Tuning a nanobody against a MoaD family protein

The starting design is a 116-residue nanobody with no reliably predicted position on its target, a MoaD family protein from a Desulfobacteraceae bacterium. All structures and binding outcomes here are computed, not measured.

Target sequence: MKIRVKGYLTVRKAMNGQASLEIEAEELTVTELLEMLCNRYGEDLRCMIFDPETQGQSQDIKILVNGRHFRHLPEGLDSRLKDGDEVSIFPLMAGG

Starting nanobody: QVQLQESGGGLVQPGGSLRLSCAASGDVSRIHLMGWYRQSPGKQRELVATINSRGHTAHVYSVKGRFTISRENAKNAWYLQMNSLKPEDTGVYYCHALLRPFLSSWGQGTQVTVSS

Predicted structure:
Amino acid sequence: MKIRVKGYLTVRKAMNGQASLEIEAEELTVTELLEMLCNRYGEDLRCMIFDPETQGQSQDIKILVNGRHFRHLPEGLDSRLKDGDEVSIFPLMAGG
Amino acid sequence: QVQLQESGGGLVQPGGSLRLSCAASGDVSRIHLMGWYRQSPGKQRELVATINSRGHTAHVYSVKGRFTISRENAKNAWYLQMNSLKPEDTGVYYCHALLRPFLSSWGQGTQVTVSS
């Protein structure tokens, strides 16, 4: 299956400026995708996605799967991705 | 703290098989996700397969049907069975144990070479 990942603003910068990345995999969950990205791009991305104090998903970013926040998926971060899914990662910015 | 040691790499002909092992010691009961990654020279380290604490597995498309990740709880060991090996599978294979987002361990890596 193919998954499209889009990083925006500072997230895109942490992904080496890549606006869109295509991942070919089977049976990936949102968590597994996020770990793969962090292991690929390093600690800057990991600190954006996860909060080092709580070890949970950072409140300073938003993760959407096909335009829906992952929290609204049946199994949240453990939800399995499907062929053609788009995962978008946004920083939450001041002034918004 | 978790220490990981890979073994089982080597040189194999295309179409051959290898079984990689990852032995874990230390606080192994806290491992949330175990994974195998590989790295070819000049490329970034890429995911191959994962297995979570519930036994659910995932793998990248390029290894679907050829590689199987598994675990043996009694030995605190994880395995990657690699069948139908291709030259593009060549690289250093690492096991990775995730306990929480900012606490994980990598093994030292084991070389897999598939030569025609």
């Amino acid at each position: 299956m193919k998954i499209r990942v889009k990083g925006y603003l500072t997230v895109r910068k942490a992904m080496n400026g890549q606006a869109s990345l295509e991942i070919e995999a089977e049976e990936l969950t949102v968590t597994e995708l996020l770990e793969m990205l962090c292991n690929r791009y390093g600690e800057d991305l990991r600190c954006m996605i996860f909060d080092p104090e709580t070890q949970g998903q950072s409140q300073d970013i938003k993760i959407l799967v096909n335009g829906r926040h992952f929290r609204h998926l049946p199994e949240g971060l453990d939800s399995r991705l499907k062929d053609g899914d788009e995962v978008s990662i946004f920083p939450l910015m001041a002034g918004g | 703290q978790v220490q990981l040691q890979e073994s089982g790499g080597g040189l194999v002909q295309p179409g051959g098989s290898l079984r990689l092992s990852c032995a874990a010691s230390g606080d192994v009961s806290r491992i949330h996700l175990m994974g195998w990654y590989r790295q070819s020279p000049g490329k970034q380290r890429e995911l191959v397969a994962t297995i979570n604490s519930r036994g659910h597995t995932a793998h990248v498309y390029s290894v679907k049907g050829r590689f199987t990740i598994s675990r043996e709880n009694a030995k605190n060991a994880w395995y990657l069975q690699m069948n139908s090996l291709k030259p593009e599978d060549t690289g250093v294979y690492y096991c990775h144990a995730l306990l929480r987002p900012f606490l994980s361990s990598w093994g030292q890596g084991t070389q897999v070479t598939v030569s025609s």

Residues are numbered sequentially along each chain, not by an antibody scheme. Each mutant is built on and compared with the working design, the best one so far.

Problem: Where does P101V, in the nanobody's CDR3 loop, stand relative to the starting design?

Solution: About level in predicted binding. Swapping proline for valine should loosen the backbone, but neither version settles convincingly on the target, so there are no contacts to compare. Pro101 stays.

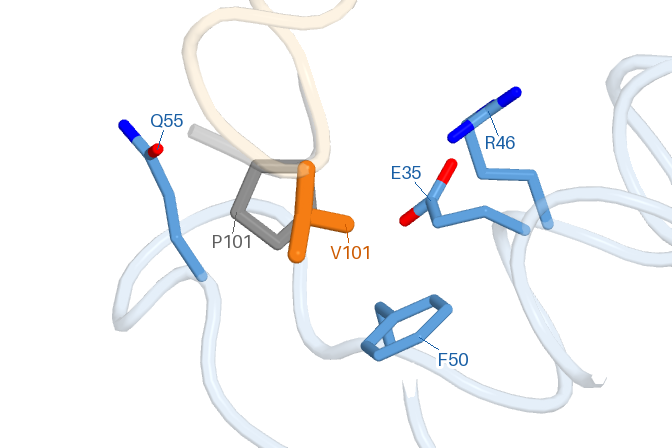
P101V, with the old side chain in gray, the new one in orange, and target Glu35, Arg46, Phe50 and Gln55 in blue. In every panel, a dashed line is a polar contact in that particular model; some don't hold up in repeat predictions, and the text doesn't count them.

Problem: What's the call on L98N, also in CDR3: keep, cut or indifferent?

Solution: Keep; predicted binding improves greatly. The nanobody now takes a definite position, with Asn98 lying against target Glu35 and hydrogen bonding to target Asn39. An amide probably suits this polar stretch of helix because it offers a bond that leucine's side chain cannot. This becomes the working design.

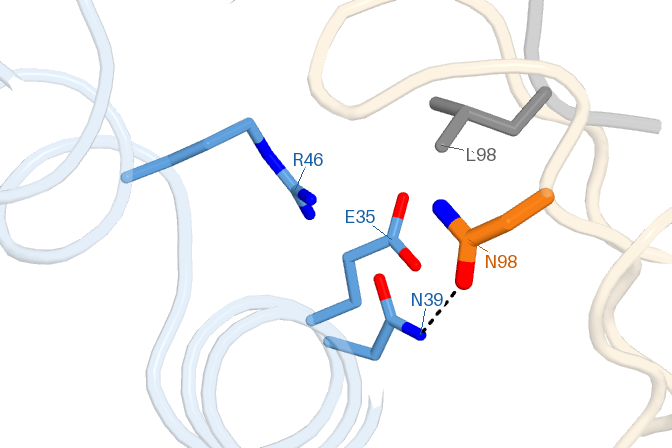
L98N beside target Glu35, Asn39 and Arg46.

Problem: Is A58I, in CDR2, a good idea or a bad one?

Solution: A bad idea; predicted binding drops sharply. Ala58 rests against Ala25 on a target strand, and with isoleucine the docking becomes uncertain. The space may be too tight for a branched side chain.

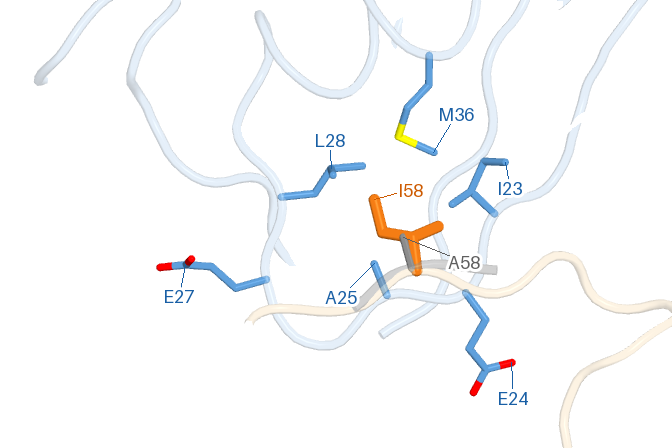
A58I laid onto the earlier design's pose, near target Ala25, Leu28 and Met36.

Problem: Is A58K predicted to improve on the working design?

Solution: No, it is a large step backward. Lysine also replaces the contact with target Ala25 with no dependable fit. Since both a hydrophobic and a charged replacement fail, size is the likely problem. Ala58 stays.

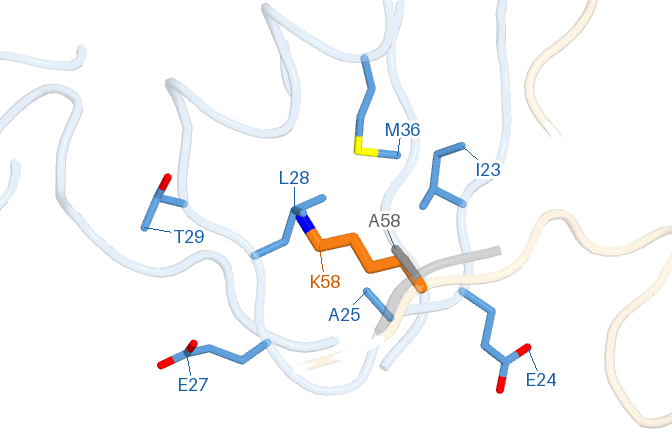
A58K laid onto the earlier design's pose, near target Ala25, Glu27, Leu28 and Met36.

Problem: Where does the CDR3 double mutant N98F and R100G stand?

Solution: Far behind the working design in predicted binding. Phe98 still meets target Glu35 but cannot hydrogen bond to Asn39, while Gly100 gives up arginine's contact with target Gln55. Nanobody His32 and Tyr37 also lose contact with target Glu35 and Arg40, respectively. This mutant alone cannot divide the blame, and neither change is kept.

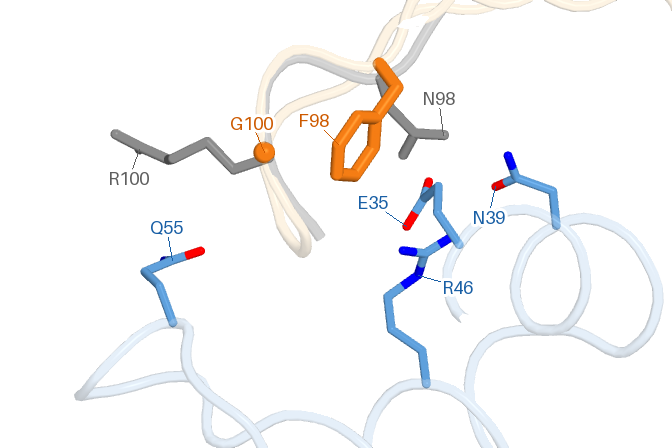
N98F and R100G with target Glu35, Asn39, Arg46 and Gln55.

Problem: Keep, cut or indifferent on N98H?

Solution: Cut; predicted binding is much worse. Asn98 engages target Glu35 and Asn39, whereas the histidine mutant has no clear placement. Histidine can form hydrogen bonds, so polarity alone seems insufficient, and its ring may be the wrong shape.

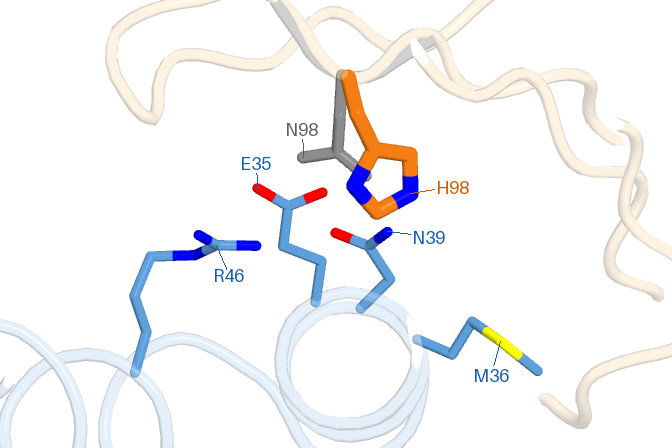
N98H with target Glu35, Met36, Asn39 and Arg46.

Problem: How about N98F by itself, good idea or bad?

Solution: Bad; modelled binding falls steeply. With phenylalanine replacing the amide that bonds to target Asn39, no trustworthy complex emerges. This change is therefore enough to account for the double mutant's decline, though the effect of R100G remains unknown. Asn98 stays.

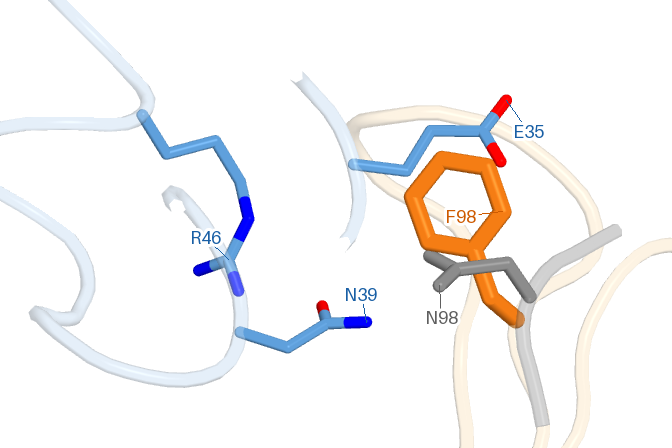
N98F with target Glu35, Asn39 and Arg46.

Problem: Is N52Y, in CDR2, a predicted improvement?

Solution: No, a big step backward. Asn52 nestles against target Glu32 and hydrogen bonds to it, while tyrosine leaves the docking unresolved. Its hydroxyl sits much farther from the backbone, probably too far to replace that bond. The change is dropped.

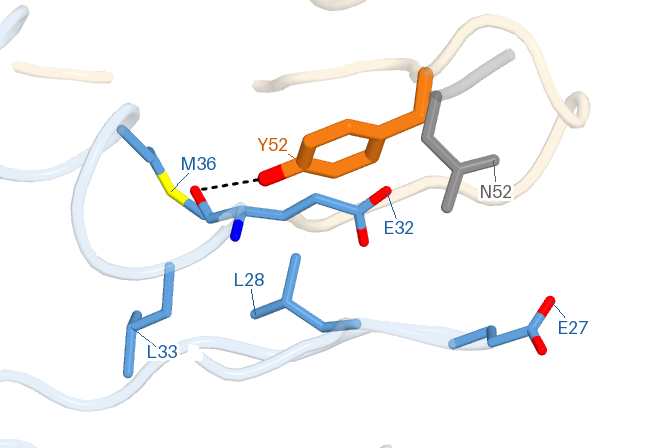
N52Y near target Glu27, Leu28, Glu32 and Met36.

Problem: Where does L33Y, in CDR1, stand against the working design?

Solution: Far behind, by prediction. Nanobody Leu33 only grazes target Glu32, Glu35 and Met36, yet tyrosine costs the nanobody its defined position. Light contact need not mean spare room, and the ring may crowd the helix. Leucine stays.

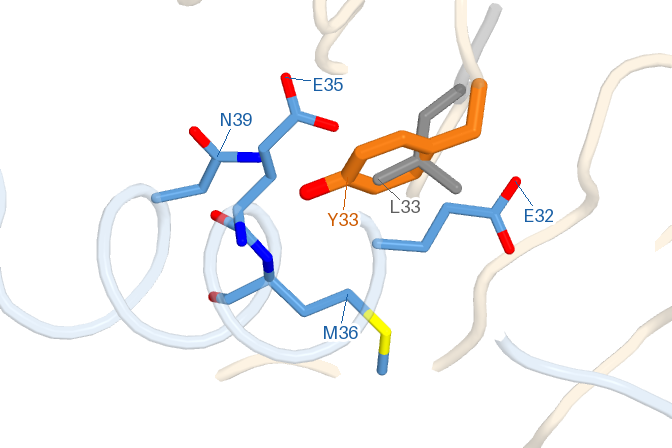
L33Y laid onto the earlier design's pose, with target Glu32, Glu35, Met36 and Asn39.

Problem: What's the call on H56G, in CDR2?

Solution: Keep; predicted binding improves. His56 leans on target Glu26 and Glu27 and hydrogen bonds to the latter, while glycine hardly reaches either. Those lost contacts do not explain the gain, although glycine's flexibility might relax the loop. H56G joins L98N in the working design.

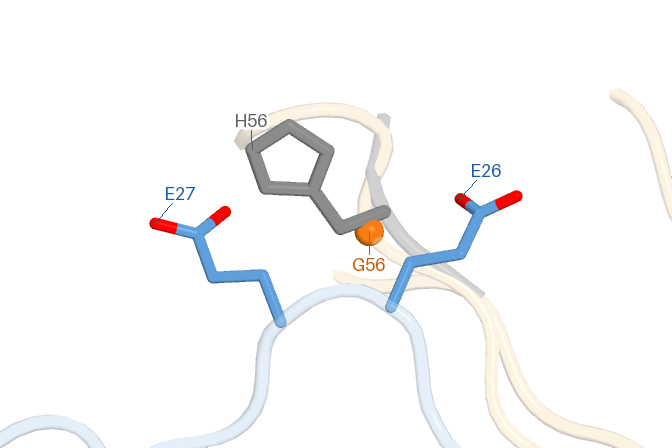
H56G beside target Glu26 and Glu27.

Problem: Is F102L, in CDR3, a good or bad idea?

Solution: Bad; expected affinity drops. Phe102 spreads across target Arg46, Cys47, Phe50, Asp51, Pro52 and Gln55, and its backbone bonds to Gln55. Leucine retains only the packing with Phe50, Pro52 and Gln55, and nanobody Arg100 loses touch with Gln55. The broad ring appears to cover this patch better, so it stays.

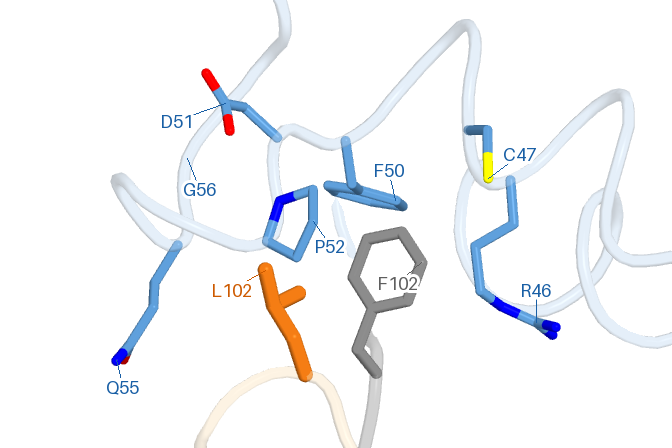
F102L among target Arg46, Cys47, Phe50, Asp51, Pro52 and Gln55.

Problem: Is R100S predicted to be an improvement?

Solution: No, roughly equal. Serine trades arginine's packing against target Gln55 for a hydrogen bond to it, and nanobody Leu33 gains firmer contact with target Glu32. The exchange seems to balance out, and the working design retains Arg100.

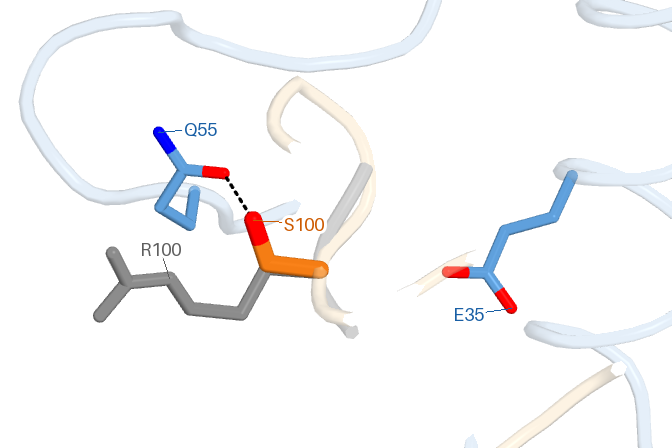
R100S with target Glu35 and Gln55.

Problem: Where does F102A stand relative to the working design?

Solution: Behind it in predicted binding. Of the target patch that phenylalanine covers, alanine reaches only Gln55. Nanobody Arg100 loses that same residue, and the backbone of Pro101 loses its bond to target Arg46, though Leu33 gains contact with target Glu32. Phe102 is retained, and may help brace its neighbours.

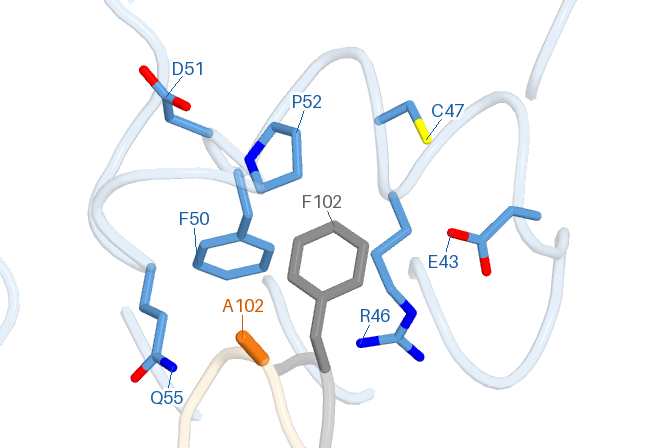
F102A among target Arg46, Cys47, Phe50, Pro52 and Gln55.

Problem: Keep, cut or indifferent on T57W in CDR2 together with N98Q in CDR3?

Solution: Keep; computed binding improves. Trp57 gives up some of threonine's hydrogen bonding to target Glu26, but preserves the backbone-to-backbone bond and lies along target Glu24, Ala25 and Glu26. Gln98, another amide, maintains asparagine's contacts with target Glu35 and Asn39.

Elsewhere, nanobody Leu33 settles against target Glu32, the backbone of nanobody Arg45 bonds to target Arg40, and nanobody Arg54 bonds to the backbone of target Glu27. Nanobody His32 stops packing against target Glu35, and His96 lets go of target Asn39. Tryptophan's wider coverage is a plausible benefit, but neither change is tested alone. Both enter the working design.

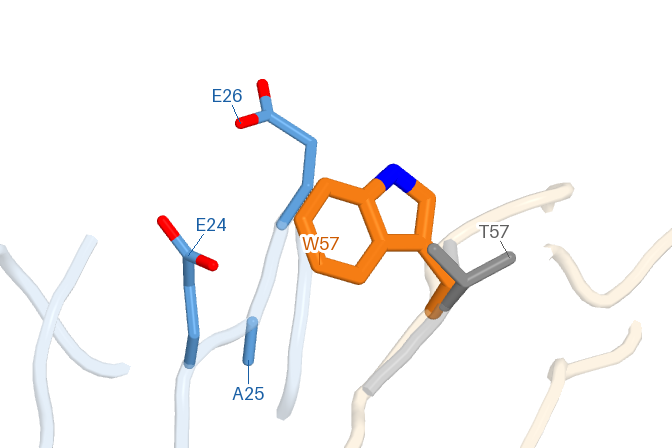
T57W beside target Glu24, Ala25 and Glu26.

Problem: Is L33D in CDR1 plus R54F in CDR2 a good idea or a bad one?

Solution: Bad; predicted binding drops a long way, and the docking becomes unclear. Before the changes, nanobody Leu33 touches target Glu32, and Arg54 forms salt bridges with target Glu27 and Glu32. Adding a negative charge while removing a positive one probably disfavors this acidic surface, though either change could dominate. Both are discarded.

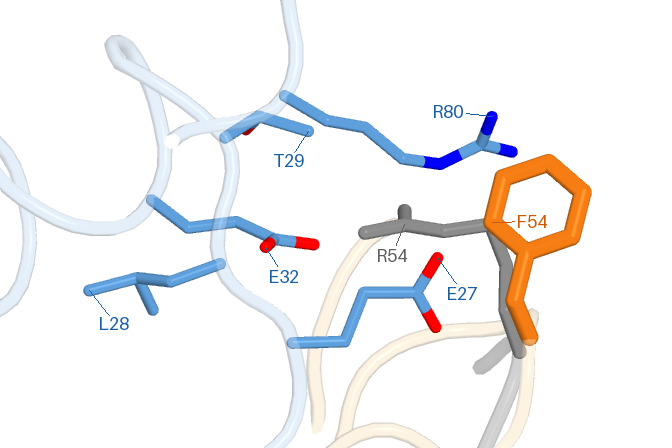
R54F near target Glu27, Leu28, Thr29 and Glu32.

Problem: Is P101Y predicted to improve on the working design?

Solution: No, a step backward. Tyrosine keeps proline's contacts with target Arg46, Phe50 and Gln55 and adds target Thr31, Glu35 and Gly56, while nanobody His96 regains target Asn39. However, the backbones of nanobody Arg45 and Phe102 lose their bonds to target Arg40 and Gln55, respectively. Proline may hold a loop shape worth more than the extra contact, and it stays.

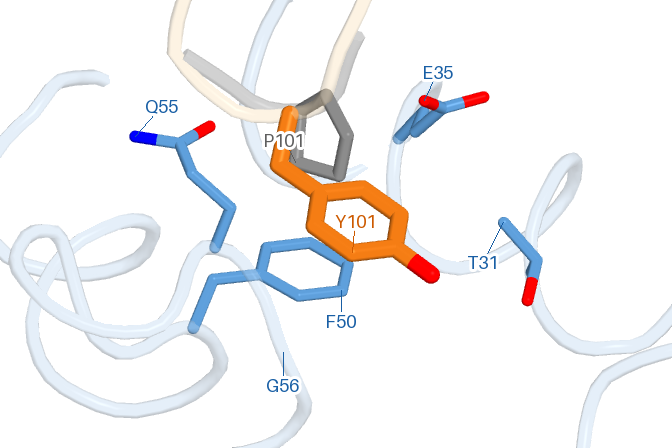
P101Y with target Thr31, Glu35, Phe50, Gln55 and Gly56.

The best design overall carries H56G, T57W and L98Q relative to the start. It is predicted to bind far better, with a confidently modelled interface.

Final nanobody: QVQLQESGGGLVQPGGSLRLSCAASGDVSRIHLMGWYRQSPGKQRELVATINSRGGWAHVYSVKGRFTISRENAKNAWYLQMNSLKPEDTGVYYCHAQLRPFLSSWGQGTQVTVSS

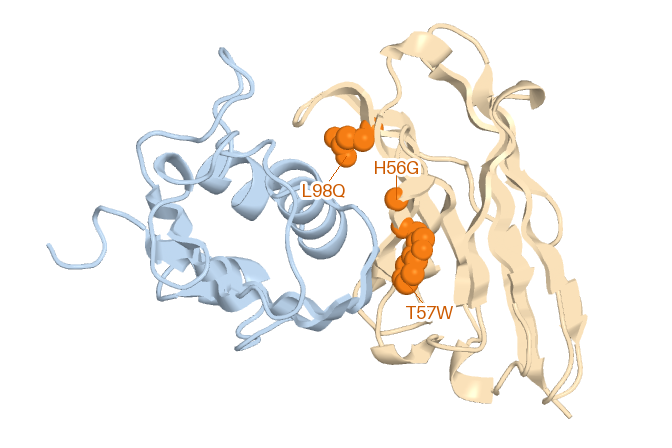
The final complex, with the target in pale blue, the nanobody in pale orange and the changed side chains as orange spheres.

What does this target want? At the helix bearing target Glu35 and Asn39, the predictions favor an amide at nanobody position 98, either asparagine or glutamine, over leucine, histidine or phenylalanine. Framework residues support that face, with Tyr37 and Trp106 against target Asn39, and Leu47 and Thr50 against target Met36. Around acidic target Glu27 and Glu32, the favored combination is compact Asn52, positive Arg54 and uncharged Leu33.

Along the target strand from Glu24 to Glu26, the predictions favor backbone pairing through nanobody positions 57 and 59, with glycine at 56, a small alanine at 58 and, at least alongside Gln98, tryptophan at 57. Around target Phe50 and Gln55, they favor rigid Pro101 and aromatic Phe102, while position 100 accepts arginine or serine. They argue against added bulk at 33, 52 or 58, a smaller side chain at 102, and an acid at 33 combined with the loss of Arg54.